The chemical problem at this site was to cover a hydrophobic patch of leucine, isoleucine, alanine and phenylalanine while accommodating the charged and polar groups around it. The target was a carrier domain-containing protein from Micromonospora, possibly just one domain of it.

Target sequence: MTGLPEPTGLHEPVAAILRDEVLAAVLPGLDVQPTANLFESGADSLALIRLVNRANRVFEVEVDAAAFFQQPTSDVLTRLVVDQLQGGTGPGAAQ

Starting minibinder, 64 residues: MSKEEKVEEVLEGFTNKDFKVTLIKADGENTFEFTVEAKNEEAVEKAKEVEKIISDIIKEIVAQ

Modelled complex:
């Protein structure tokens, strides 16, 4: 019952959803490593904001857009989402 | 999509529990003025960083 993964356990499922429902929608056909800078991969600032806006909607969180813009990789976006799910509202599985 | 619409979408992305970002004025596709209002005292210092990031993004959009 308390066997839910710790913070590192959330990273993989959140990353998969970000890839399939956020990145694929905003940047179709972009296939980059999680550590690749999205600006250098062809995204512009509007695309990065769309990633934040869509992630916020999908996960019902408020990602720190300024933090994302400092190092705009999908790995950072994943970490920002995980941080919100664990620090603010929780995943909704708690009582 | 117009530059004003792009700017509005950007400002929405920075609006959250800590910041309210509002487009004040749009003059065609060359001039956009905005405000960043900190919603709590802890956000006041970061509001300056947010303003700088948004200004740089708007310059990028205007230059397109």
């Amino acid at each position: 019952m308390t066997g839910l993964p710790e913070p590192t356990g959330l990273h993989e499922p959140v990353a998969a959803i970000l890839r399939d429902e956020v990145l694929a929608a905003v940047l179709p056909g972009l296939d980059v490593q999680p550590t690749a800078n999205l600006f250098e991969s062809g995204a512009d600032s509007l695309a990065l904001i769309r990633l934040v806006n869509r992630a916020n909607r999908v996960f019902e969180v408020e990602v720190d857009a300024a933090a994302f813009f400092q190092q705009p990789t999908s790995d950072v976006l994943t970490r920002l989402v995980v941080d919100q799910l664990q620090g603010g509202t929780g995943p909704g599985a708690a009582q | 999509m117009s530059k004003e619409e792009k700017v509005e979408e950007v400002l929405e992305g920075f609006t959250n529990k800590d910041f309210k970002v509002t487009l004040i004025k749009a003059d065609g596709e060359n001039t956009f003025e905005f405000t960043v209002e900190a919603k709590n005292e802890e956000a006041v210092e970061k509001a300056k960083e947010v303003e700088k990031i948004i200004s740089d993004i708007i310059k990028e959009i205007v230059a397109q």

All structures and binding changes here came from computer predictions, with nothing measured at the bench. Each design was made from, and compared with, the parent sequence, meaning the best binder up to that point.

## Design 1: E9→I, G13→Y

In the binder's first helix, E9 lay against target L46 and formed a salt bridge with target R50, while G13 grazed target I49, N53 and A65. The pair of mutations was predicted to diminish binding sharply. No reliable pose emerged, perhaps because a charge pair was lost just as a large ring entered a tight space.

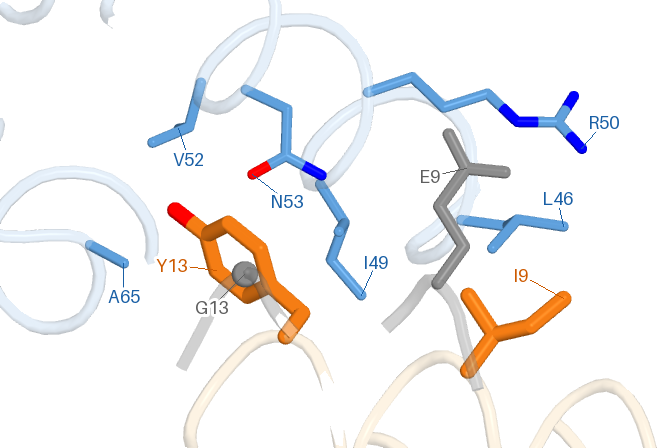
G13→Y and E9→I near target I49, R50 and N53, with old side chains gray, new ones orange and target residues blue. The close-ups each come from a single predicted structure, whose polar contacts are dashed; a bond that most other predictions lack is treated as absent in the text.

## Design 2: E12→P, G13→Y, E60→Y

Binder E12 had no steady partner and G13 only brushed the target, but E60, in the second helix, hydrogen-bonded to target S45 and its backbone. This design came out far behind in the prediction, with no trustworthy placement. Proline could have disrupted the helix, though either tyrosine might also have been responsible.

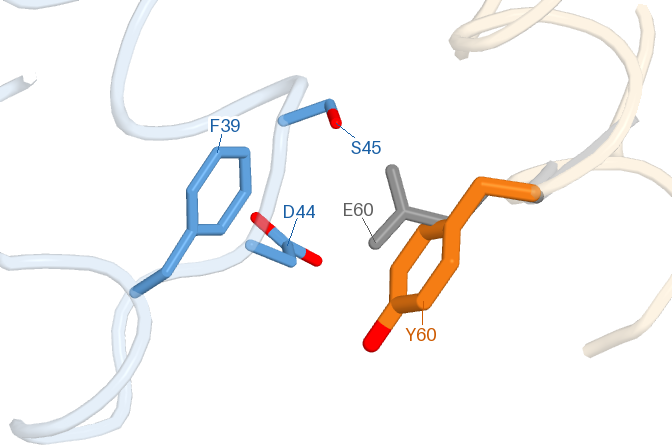
E60→Y laid onto the parent's pose beside target F39, D44 and S45.

## Design 3: E9→W, I57→S

Binder E9 had paired with target R50, and I57, in the second helix, had rested on target S45 and F69. The mutations were predicted to diminish binding greatly. The pose was uncertain, but serine would offer the target's phenyl ring little hydrophobic cover, and tryptophan cannot form a salt bridge.

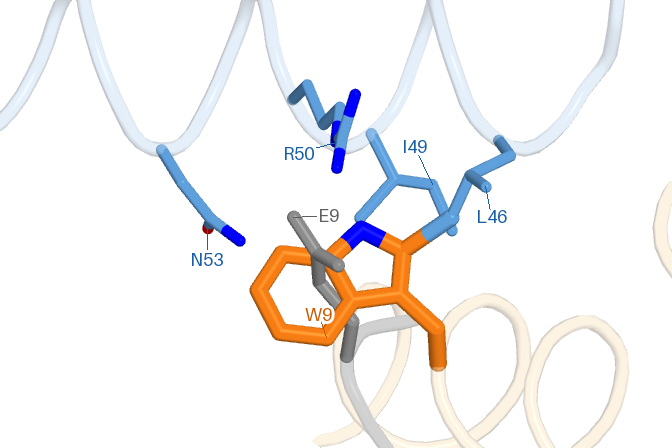
E9→W with target L46, I49, R50 and N53.

## Design 4: N16→Y, E49→H, I57→N

The binder's loop residue N16 touched target E62. In its second helix, E49 hydrogen-bonded to target Q70 and I57 met target S45 and F69. The prediction put this combination far behind. No dependable complex was available, though a polar amide beside target F69 was one plausible cost.

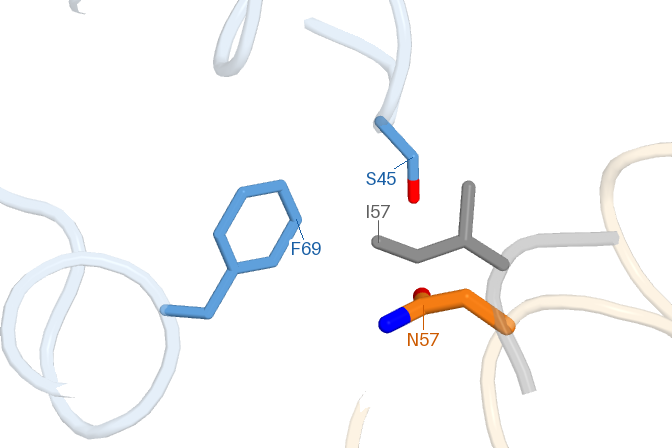
I57→N overlaid on the parent's pose near target S45 and F69.

## Design 5: F14→V, I57→Y

From the binder's first helix, F14 reached target I49, A65, A66 and F69, sharing that last residue with binder I57. The variant came out behind in the prediction. It docked differently: V14 met target L46 and made a backbone hydrogen bond with target R50, while Y57 hydrogen-bonded to target N53. Shrinking one side chain and enlarging the other probably spoiled the original fit.

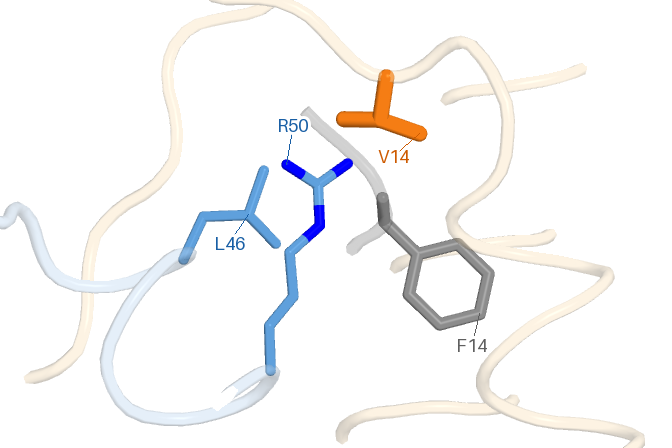
F14→V near target L46 and R50, with the old binder laid onto the new pose.

## Design 6: G13→I, E60→R

Binder G13 had sat close to target I49, N53 and A65, and E60 had hydrogen-bonded to target S45. Binding was predicted to diminish steeply, and no clear pose formed. Isoleucine may have been too bulky, or arginine may have failed to replace glutamate as a hydrogen-bond acceptor.

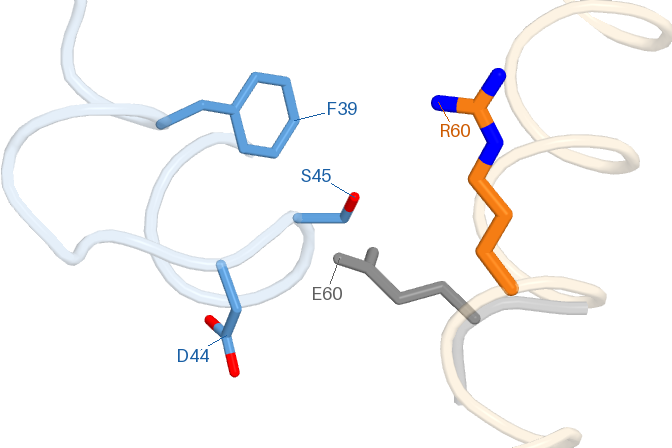
E60→R superimposed on the parent's pose by target F39, D44 and S45.

## Design 7: E9→W, I57→Y

Aromatic rings replaced binder E9, which contacted target L46 and R50, and I57, which contacted target S45 and F69. The result fell far behind in the prediction. Without a credible pose, crowding and loss of the salt bridge both remained possible explanations.

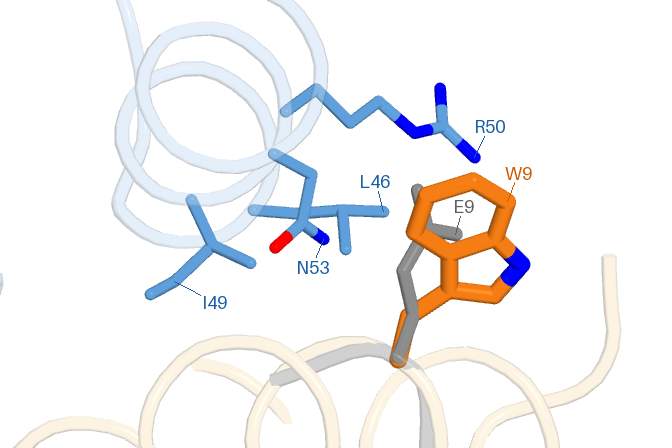
E9→W laid onto the parent's pose among target L46, I49, R50 and N53.

## Design 8: K6→F, F14→M

In the binder's first helix, K6 leaned on target L46 and F14 spanned the hydrophobic patch. Together these mutations were predicted to diminish binding severely. The binder could not be placed reliably. Flexible methionine may have been a poor substitute for a flat ring, although its effect was not separated from that of F6.

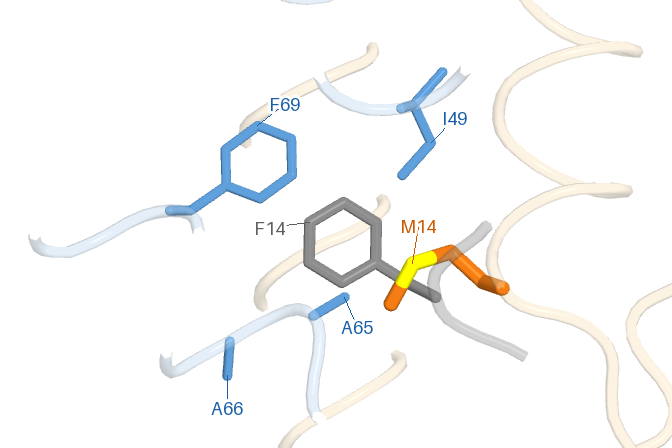
F14→M with target I49, A65, A66 and F69.

## Design 9: V10→Y, E60→H

Binder V10, in the first helix, sat against target I49, while E60 engaged target S45. This pair came out well behind in the prediction, by a large margin, and its pose was unresolved. Tyrosine may have overfilled the valine's space, and histidine may have matched the serine poorly.

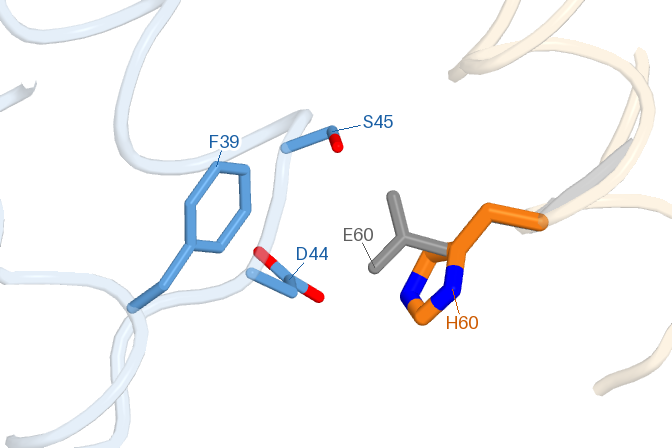
E60→H overlaid on the parent's pose near target F39, D44 and S45.

## Design 10: M1→I, E49→Y

The binder's terminal M1 skimmed target L46 and R50, and E49 hydrogen-bonded to target Q70. The change was predicted to diminish binding. I1 had no steady contact, and Y49 lay against target A66 and Q70 without the hydrogen bond. Binder E60 also lost its bond to the target S45 backbone, so the added packing apparently did not repay the polar losses.

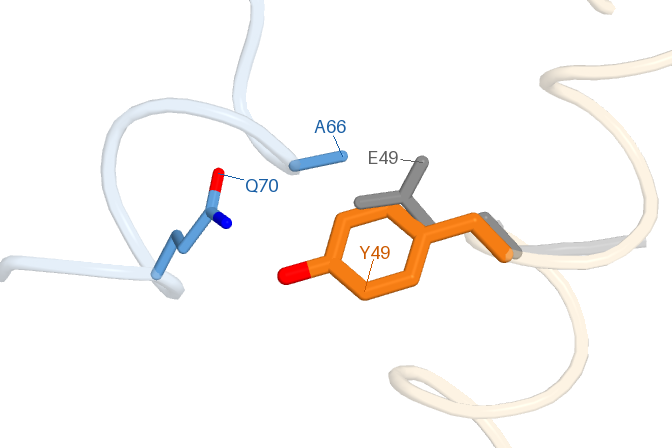
E49→Y beside target A66 and Q70.

## Design 11: K6→L, V21→A

Binder K6 touched target L46, whereas V21, in the first strand, had no regular target contact. This design came out ahead in the prediction, and both mutations entered the parent sequence.

L6 still met target L46, plausibly a better partner for leucine than for charged lysine, and A21 stayed out of the interface. Binder E9 and G13 gained backbone hydrogen bonds with target N53, which binder E12 now touched too. Meanwhile E9 left target L46, and E60 lost its bond to the target S45 backbone. The first helix seemed to have settled differently, but neither mutation could be credited alone.

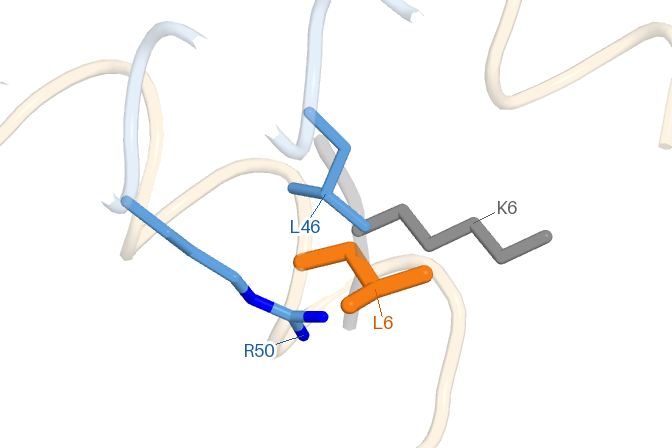
K6→L beside target L46 and R50.

## Design 12: V50→F, I57→L

In the binder's second helix, V50 only grazed target A66, while I57 covered target S45 and F69. The prediction left this variant far behind the new parent sequence, without a convincing pose. Both replacements were hydrophobic, so size or shape was the likelier problem.

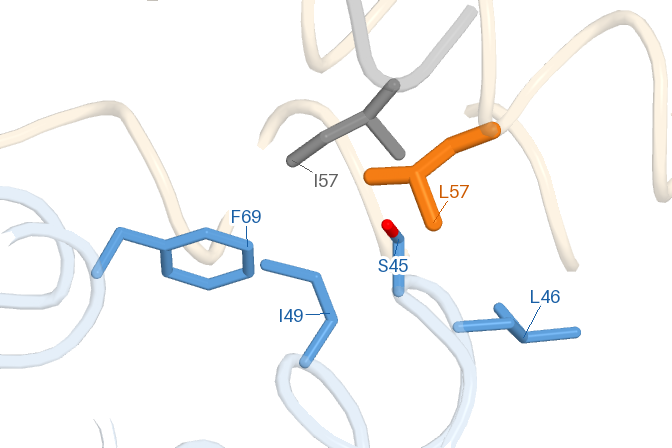
I57→L with target S45, L46, I49 and F69.

## Design 13: E12→D, G28→S

Binder E12 rested against target N53, and G28 lay in a loop with no steady target partner. These mutations were predicted to diminish binding. D12 scarcely reached target N53, and S28 gained no contact. The shorter acid may explain the loss, though an effect on the loop was not excluded.

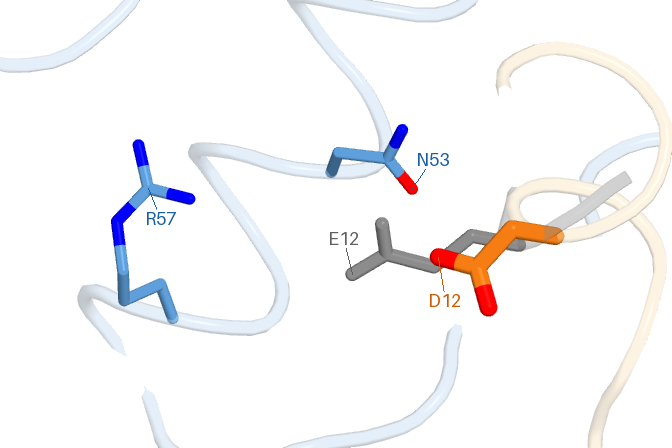
E12→D near target N53 and R57.

## Design 14: E49→H, E60→L

The two binder glutamates had hydrogen-bonded to target Q70 and S45, respectively. Replacing both was predicted to diminish binding drastically. No reliable arrangement was found, consistent with the second helix needing at least one of these polar attachments.

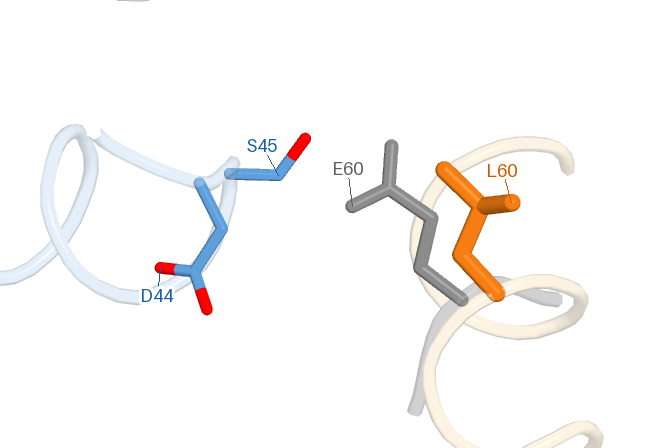
E60→L laid onto the parent's pose beside target D44 and S45.

## Design 15: M1→P, G13→A, I53→F

Binder M1 brushed target R50, G13 shared a backbone hydrogen bond with target N53, and I53, in the second helix, lay on target A66 and F69. The trio was predicted to boost binding and was carried forward into the parent sequence.

A13 kept the hydrogen bond and added contacts with target I49 and V52, suggesting that a methyl group filled a small gap. F53 extended its position's contacts to target Q70, while P1 remained marginal. Binder E9 lost its packing against target R50 but kept the salt bridge. Any of the three mutations could have contributed.

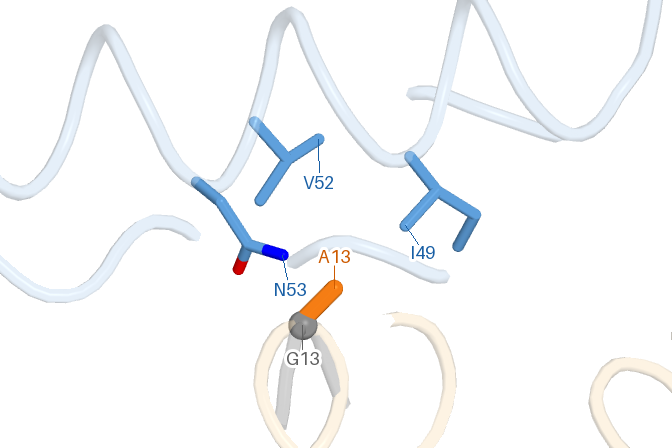
G13→A with target I49, V52 and N53.

## Design 16: E49→Q, I57→F

Binder E49 hydrogen-bonded to target Q70, and I57 now touched target S45, I49 and F69. In the prediction, this pair came out far behind. Q49 hardly reached target Q70, and although F57 kept the same neighbors, binder F14 lost contact with target I49. The larger ring may have disturbed the central packing while the polar contact weakened.

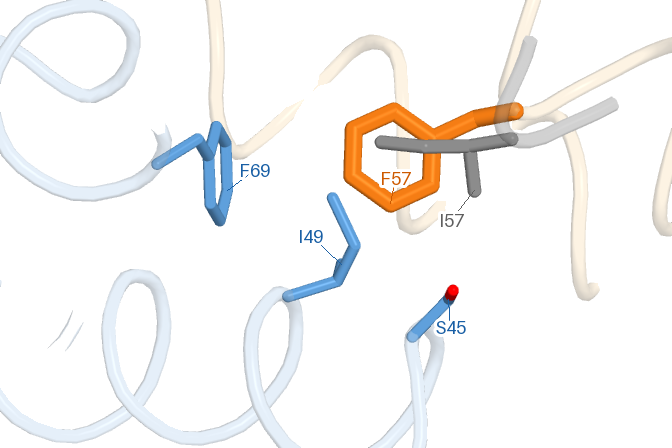
I57→F among target S45, I49 and F69.

## Design 17: V10→W, N16→Y, E49→H

The original binder residues contacted target I49, E62 and Q70, respectively. Their replacements were predicted to diminish binding heavily. With the pose in doubt, contacts could not explain why, though tryptophan would need much more room than valine.

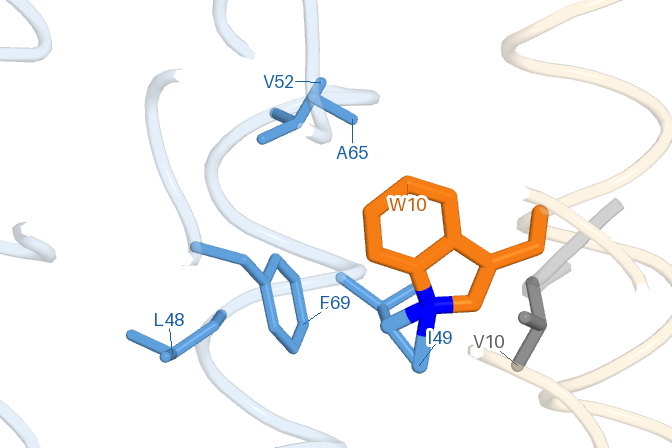
V10→W near target L48, I49, V52, A65 and F69.

## Design 18: V10→M, F53→I

Binder V10 met target I49, and F53 covered target A66, F69 and Q70. The variant came out behind in the prediction. Both new residues kept those partners, and binder I61 reached target L46, but binder E12 lost target N53 and binder I57 lost target I49. The longer methionine may have nudged the helices out of position.

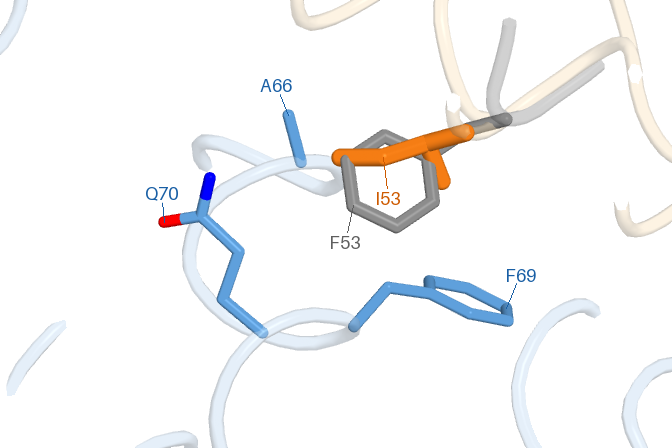
F53→I with target A66, F69 and Q70.

## Design 19: N40→S, F53→I

The binder's loop residue N40 touched target P91, and F53 lay across target A66, F69 and Q70. Predicted binding was about unchanged, and the parent sequence was retained. S40 lost the proline contact, and I53 touched only target A66 and F69. Unless the mutations offset each other, neither lost contact mattered much, which pointed tentatively to A13 in design 15 and M10 in design 18 as the influential changes.

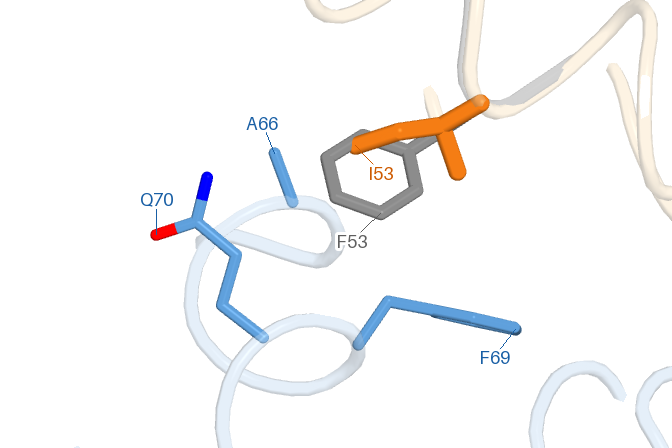
F53→I beside target A66, F69 and Q70.

## What the predictions favored

The best binder was design 15, which carried M1→P, K6→L, G13→A, V21→A and I53→F. It came out far ahead of the start in the prediction, with a confidently modelled interface.

Final sequence: PSKEELVEEVLEAFTNKDFKATLIKADGENTFEFTVEAKNEEAVEKAKEVEKFISDIIKEIVAQ

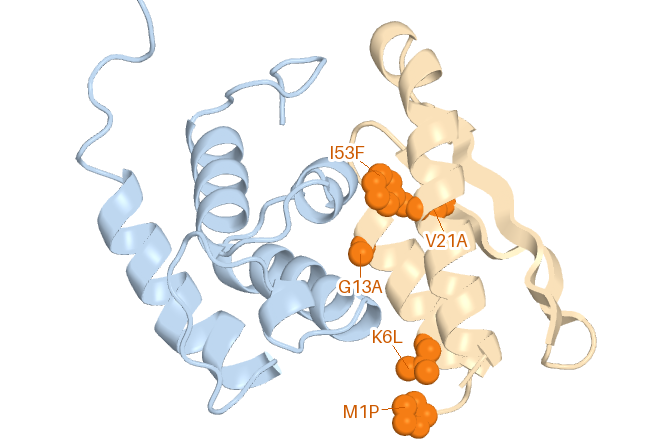
The final complex, with the target pale blue, the binder pale orange and side chains that differ from the start as orange spheres.

The predictions favored a closely fitted hydrophobic center: binder F14 across target I49, A65, A66 and F69, flanked by compact, branched V10 and I57. The improved designs brought in leucine at binder position 6, against target L46, and alanine at 13, against target I49 and V52. Binder position 53 appeared to accept either phenylalanine or isoleucine.

Around that center, the favored binder kept polar partners: E9 for target R50, E12 for target N53, E49 for target Q70 and E60 for target S45. Binder K46 paired with target D64, and K17 made a backbone hydrogen bond with target E62, though neither was varied.

The predictions disfavored designs with bulky residues at binder positions 10 or 13, replacements for F14 or I57, or loss of the interface glutamates. Since every mutation came with at least one other, these patterns were stronger evidence than any single substitution.